Target: the POLO box domain of human inactive serine/threonine-protein kinase PLK5.

Target sequence: LLRFLASEHALLLLFSNGMVQVSFSGVPAQLVLSGEGEGLQLTLWEQGSPGTSYSLDVPRSHGCAPTTGQHLHHALRMLQSI

Starting minibinder: SLRLLIMKIALGYFIFQDALANGEEPEEELLDIMIKNSRELSKVTGEKIDIPDDAEELSTKEKTKLMEKVMSQALPIIAKAQSQ

Computed backbone of the complex, before any changes:
Amino acid sequence: LLRFLASEHALLLLFSNGMVQVSFSGVPAQLVLSGEGEGLQLTLWEQGSPGTSYSLDVPRSHGCAPTTGQHLHHALRMLQSI
Amino acid sequence: SLRLLIMKIALGYFIFQDALANGEEPEEELLDIMIKNSRELSKVTGEKIDIPDDAEELSTKEKTKLMEKVMSQALPIIAKAQSQ
Repeated sequence: LLRFLASEHALLLLFSNGMVQVSFSGVPAQLVLSGEGEGLQLTLWEQGSPGTSYSLDVPRSHGCAPTTGQHLHHALRMLQSI
Repeated sequence: SLRLLIMKIALGYFIFQDALANGEEPEEELLDIMIKNSRELSKVTGEKIDIPDDAEELSTKEKTKLMEKVMSQALPIIAKAQSQ
């Protein structure tokens, strides 16, 4: 564990291997973001789903649920603050 | 750290792609974050990314189009940095 950040909506953990884990207040969901070494890939884990990995150089035909996008945006704001 | 910067860019682009996949315009705040991080990537890697000096003054629609071009330049840079 390298750093942790807290806001009124979430707790973010940044690990030395580059993994980011976010737990959201009041929502039974947890996001884990990992940048893997081959290409740009993100892996997401949300409640009720096995983890899903995305390659960012492949266009997606389906978006995530709208609340997922807002949670990810909040996580990005938190990362931007460090 | 370059690894943190790469993660921020990857997350930002994921959110950008998600908005477009849902038929939505990306939020201006997201676009501003993406512009800032893309400039930092260019600075720390020494690779050129074509970002106008006044990019932050563009409309949201113009920023969205700019970011499509910027990411096409940034993704190869990130891939190269990760392979080293």

All structures and binding outcomes here are predictions drawn from a computed model of the interface, not measurements.

## Trial 1: F14W

With the starting design as the template, F14W is predicted to be neutral. Phe14, in binder helix 1, sits among target Leu42, Leu44, Tyr54, Leu56, Arg60, Cys64 and Leu72. Tryptophan keeps most of these, trading Leu44 for Thr68, while binder Asp18 loses its salt bridge to target Arg60. The pocket seems to accept a larger ring without rewarding it, and Phe14 stays.

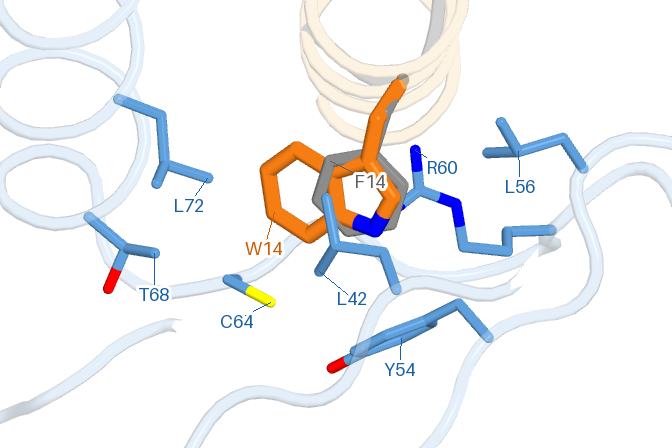
F14W (old side chain gray, new orange) among target residues (blue) including Leu42, Tyr54, Arg60 and Thr68. Throughout, dashed lines are the polar contacts of just the one model drawn; a bond that most other predictions lack is treated as absent in the text.

## Trial 2: I33R+N37S

Predicted affinity decreases with I33R+N37S, and the pair is dropped. In binder helix 2, Ile33 rests against target Leu76 and Asn37 hydrogen-bonds to target Gln80. Arg33 leaves Leu76 and takes over bonding to Gln80, while the shorter Ser37 has no steady partner. Either mutation could be responsible.

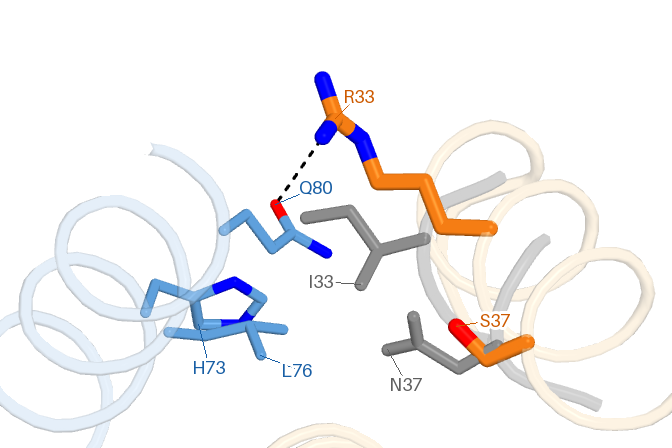
I33R+N37S beside target His73, Leu76 and Gln80.

## Trial 3: I33N

I33N leaves predicted affinity about the same and is not adopted. The polar amide lies against target Gln80 instead of Leu76, which suggests that the hydrophobic contact made by binder Ile33 is dispensable.

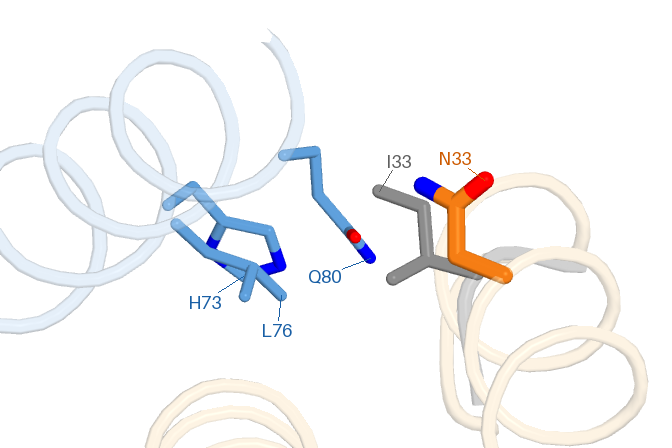
I33N beside target His73, Leu76 and Gln80.

## Trial 4: I33D

I33D is predicted to be slightly deleterious, so the template keeps Ile33. Like asparagine, aspartate moves from target Leu76 to Gln80, and it adds a hydrogen bond there. Since the two side chains are similar in size, the small penalty may reflect the cost of partly burying a charge.

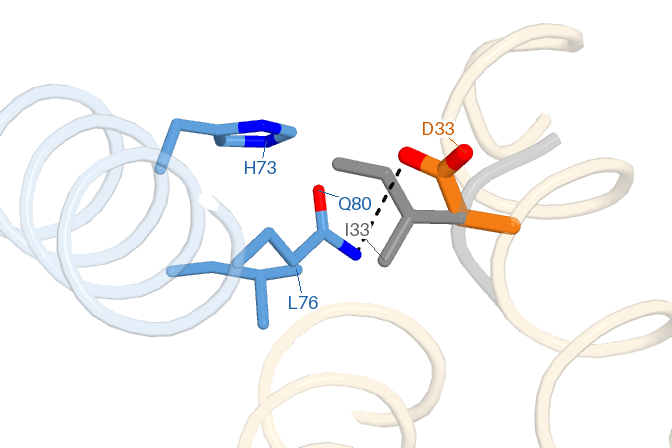
I33D beside target His73, Leu76 and Gln80.

## Trial 5: K8H+Q17W

K8H+Q17W, both in helix 1, is predicted to destabilize the complex. Binder Lys8 stretches across target Leu76, Leu79 and Gln80, whereas the shorter histidine misses Leu76. Binder Trp17 retains glutamine's hydrogen bond to the backbone of target Leu56 and also meets target Pro59. Lost reach at position 8 or added bulk at 17 could explain the result, and neither mutation is kept.

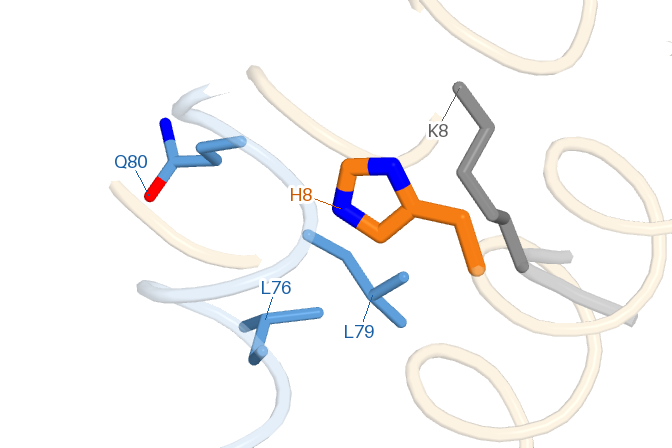
K8H against target Leu76, Leu79 and Gln80.

## Trial 6: A10L+K36E

Predicted affinity increases with A10L+K36E, which becomes the template. In binder helix 1, Ala10 touches target Leu42, while the longer leucine reaches target Leu40 and Leu56 instead. Binder position 36, in helix 2, only grazes target Gln80 with either charge. Covering more hydrophobic surface is a plausible source of the gain, but the trial does not separate it from the charge reversal.

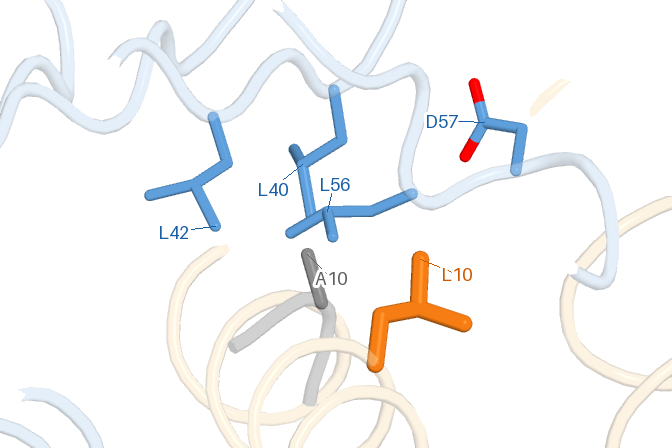
A10L with target Leu40, Leu42, Leu56 and Asp57.

## Trial 7: F14L+E36T

F14L+E36T is predicted to be deleterious and is set aside. Binder Leu14 keeps target Leu42, Leu56 and Leu72 and picks up Cys64, but loses the ring's contacts with Tyr54 and Arg60. Binder Thr36 remains as peripheral as the glutamate. An underfilled pocket is the likelier cause, though the paired mutations leave this open.

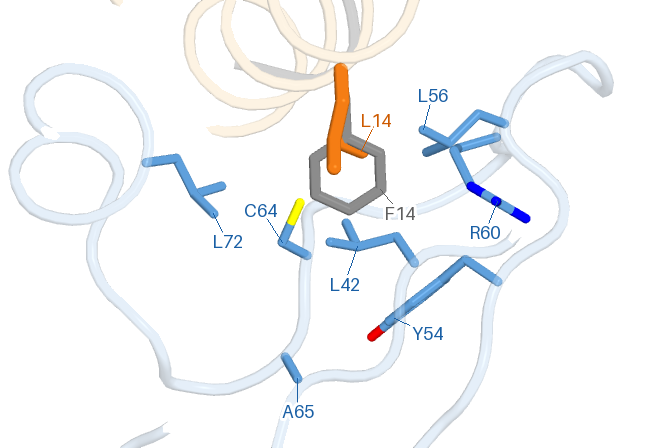
F14L among target residues including Leu42, Tyr54, Leu56, Arg60 and Leu72.

## Trial 8: R3N+L30S

R3N+L30S makes little difference to predicted affinity, and the template stands. Binder Arg3, early in helix 1, only brushes the target around Asn17, and asparagine makes no lasting contact. In helix 2, Ser30 turns a glancing contact with target His73 into a hydrogen bond. Such a bond may gain little over bonding to water.

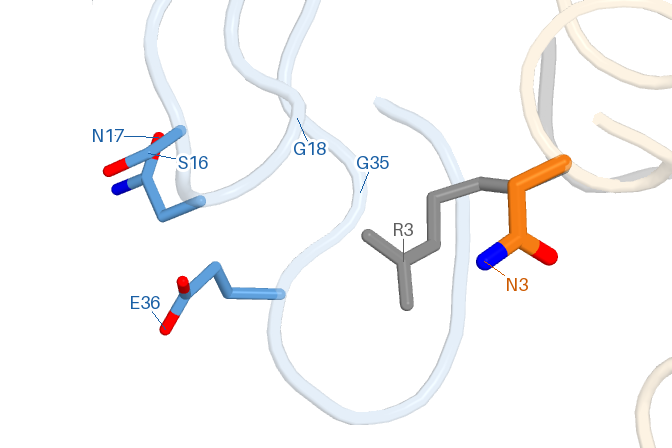
R3N near target Ser16, Asn17, Gly18, Gly35 and Glu36.

## Trial 9: S72T+A81I

The prediction for S72T+A81I is neutral, and neither mutation is retained. Both lie in binder helix 3 and have no steady contact with the target before or after, so the added bulk probably has nothing to engage.

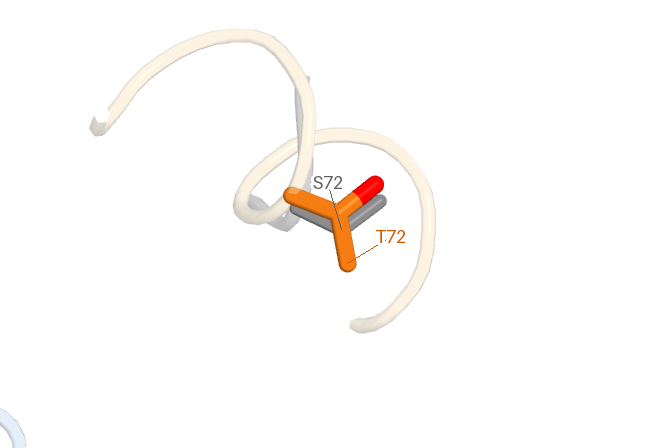
S72T, with no target residue close enough to draw.

## Trial 10: K8R+E27D

K8R+E27D is predicted neither to stabilize nor to destabilize the complex. Binder Arg8 keeps lysine's packing, but hydrogen-bonds to the backbone of target Leu79 and Ile82 instead of to Gln80. In the binder loop after helix 1, Asp27 lies against target His73 as glutamate does. Both mutations preserve charge and appear to offer equivalent contacts. The template is unchanged.

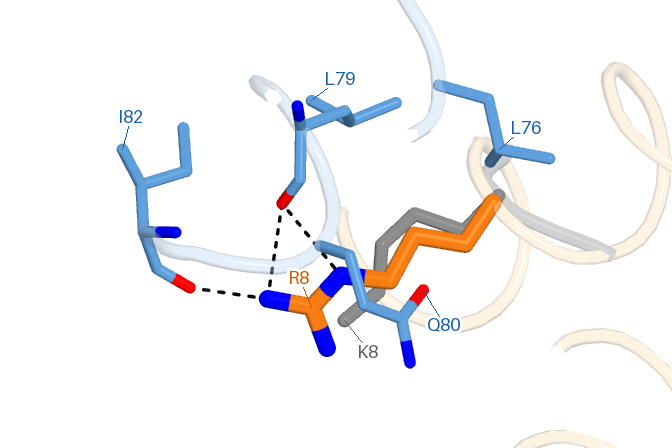
K8R with target Leu76, Leu79, Gln80 and Ile82.

## Trial 11: D18W+L75W

Predicted affinity holds about level with D18W+L75W, which is not carried forward. In this template's model, binder Asp18 (helix 1) and Leu75 (helix 3) hardly reach the target. Trp18 spreads over target Tyr54, Gly63, Cys64 and Thr68, and Trp75 over target Asp57 and Pro59. Losses elsewhere may offset this, as binder Leu10 leaves target Leu56 and binder Lys8 loses its hydrogen bond to target Gln80.

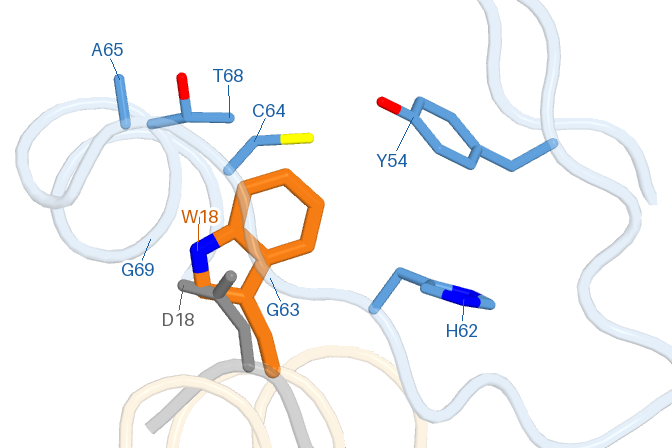
D18W near target residues including Tyr54, Gly63, Cys64 and Thr68.

## Trial 12: K8R

On its own, K8R is predicted to be neutral. Arginine again bonds to the backbone of target Leu79 and Ile82, here giving up both the Gln80 hydrogen bond and the Leu76 contact. Either long, positive side chain seems to suit this end of the target helix, and the template keeps Lys8.

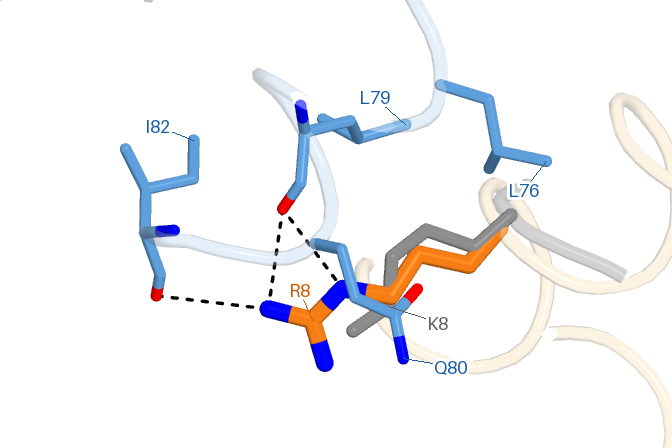
K8R with target Leu76, Leu79, Gln80 and Ile82.

## Trial 13: L10K

L10K is predicted to stabilize the complex and joins the template. Lysine's hydrocarbon stem preserves leucine's packing against target Leu40 and Leu56, while its amino group forms a salt bridge with target Asp57. The gain probably comes from adding a polar interaction without sacrificing hydrophobic contact.

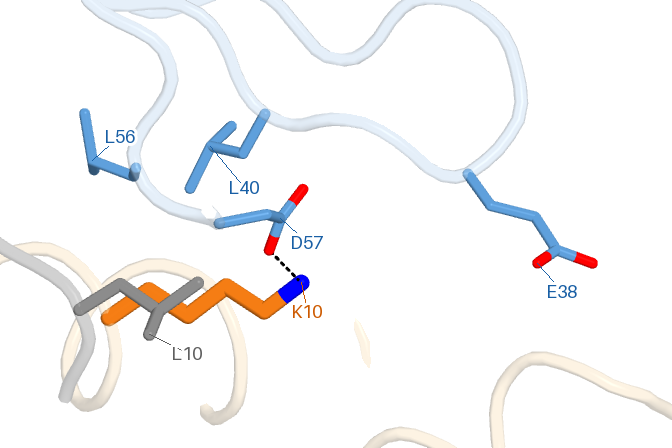
L10K with target Glu38, Leu40, Leu56 and Asp57.

## Trial 14: R3I+L11I

R3I+L11I is predicted to be beneficial, and both helix 1 mutations enter the template. Binder Ile3 gives up arginine's hydrogen bond to the backbone of target Asn17 and only skims that region. Binder position 11 shifts from target Leu72 and Leu76 to Leu33, on a strand.

Nearby, binder Leu4 gains target Leu14, and binder Met7 trades target Val20 and Leu40 for Ser34 and Leu42. Binder Lys10 loses its salt bridge, so that pairing appears not to be essential. The helix may settle better against the target's strands, but neither mutation can be credited alone.

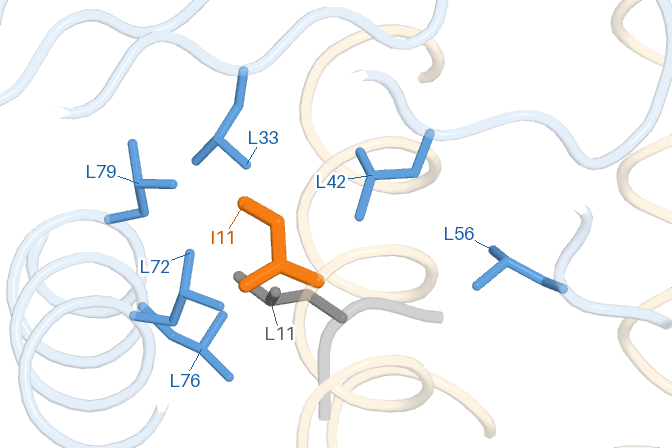
L11I among target Leu33, Leu42, Leu56, Leu72, Leu76 and Leu79.

## Trial 15: K8M+D18F

With K8M+D18F, predicted affinity decreases sharply, and the pair is discarded. Binder Met8 still lies against target Leu76 and Leu79 but loses Gln80 and its hydrogen bond. In this template, binder Asp18 forms a salt bridge with target Arg60 and a hydrogen bond to the backbone of target Cys64. Phenylalanine makes neither, simply resting on target His62 and Cys64.

Binder Phe14 also loses its contact with target Leu56 and its backbone hydrogen bond to target Arg60. Removing polar anchors at both positions may unseat helix 1. The neutral result with Trp18 in trial 11 cautions against blaming the loss of aspartate alone.

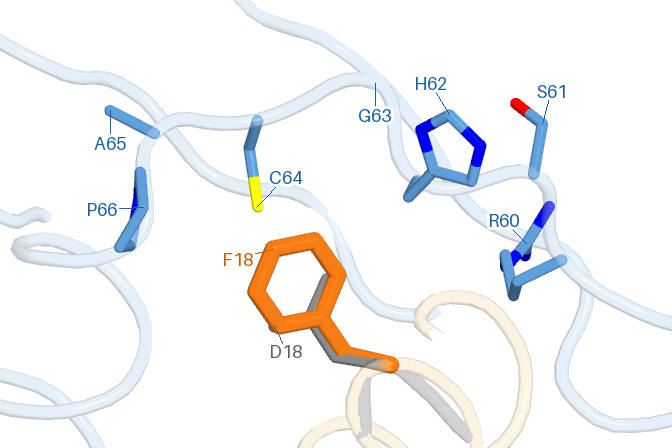
D18F beside the target segment from Arg60 to Pro66.

## Trial 16: E29T+Q82S

E29T+Q82S has no clear effect on predicted affinity and is not kept. In binder helix 2, Thr29 loses glutamate's salt bridge to target Arg77 and hydrogen bond to target His73. In helix 3, Ser82 touches target Gly39 as glutamine does. The lost polar contacts may be worth little, or new packing, such as binder Leu30 on target His73, may compensate.

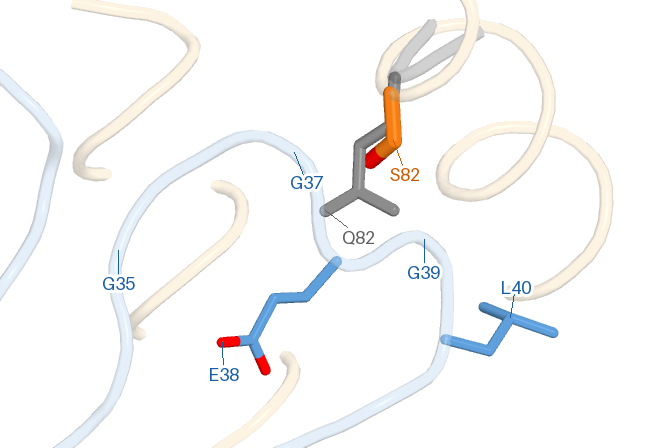
Q82S near target Gly35, Gly37, Glu38, Gly39 and Leu40.

## Trial 17: F14L

F14L alone is predicted to destabilize the complex, so the template keeps Phe14. Leucine retains target Leu42, Tyr54, Arg60 and Leu72, but loses Leu44, Leu56, Cys64 and the backbone hydrogen bond to Arg60. Together with trials 1 and 7, this suggests that the pocket needs the size and flat face of an aromatic ring.

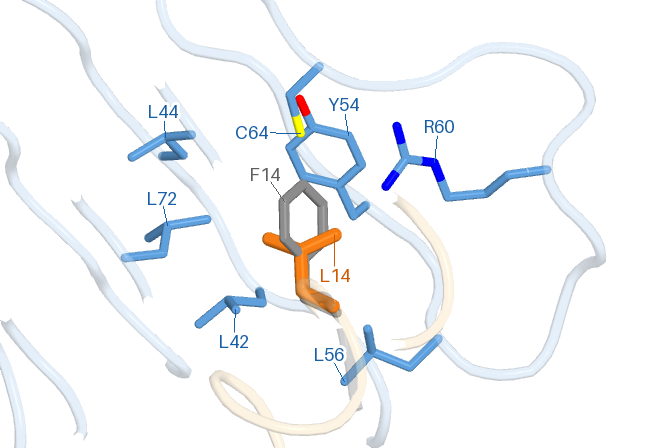
F14L among target Leu42, Leu44, Tyr54, Leu56, Arg60, Cys64 and Leu72.

## Final design

The best design is the template from trial 14, carrying R3I+A10K+L11I+K36E relative to the start. Its predicted affinity is far higher than the starting design's, and its interface is modelled with confidence.

Final sequence: SLILLIMKIKIGYFIFQDALANGEEPEEELLDIMIENSRELSKVTGEKIDIPDDAEELSTKEKTKLMEKVMSQALPIIAKAQSQ

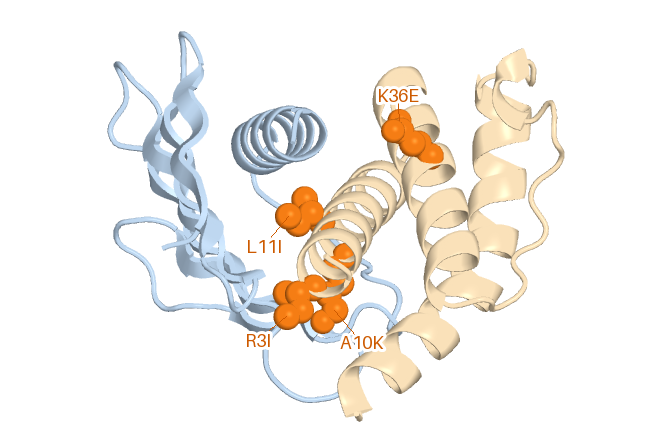
The final complex, with the target pale blue, the binder pale orange and side chains that differ from the start as orange spheres.

## What the predictions favor

Binder helix 1 carries most of the interface. The predictions favor an aromatic residue at position 14, in the pocket around target Leu42, Tyr54 and Leu72. At position 10 they favor lysine, which in the final model lies against target Leu40 and Leu56 and hydrogen-bonds to the backbone of target Gly35, Gly39 and Gln41. Hydrophobic binder residues Leu4, Met7 and Ile11 cover the target's strands, although Ile11 is supported only together with Ile3, as Glu36 is only alongside a change at position 10.

Binder position 8 accepts lysine or arginine near target Leu79 and Gln80, and aspartate at 18 complements target Arg60. The sampled positions in helices 2 and 3 are mostly more tolerant. The predictions argue against shrinking position 14 to leucine, mildly against aspartate at 33, and most strongly against making positions 8 and 18 hydrophobic together.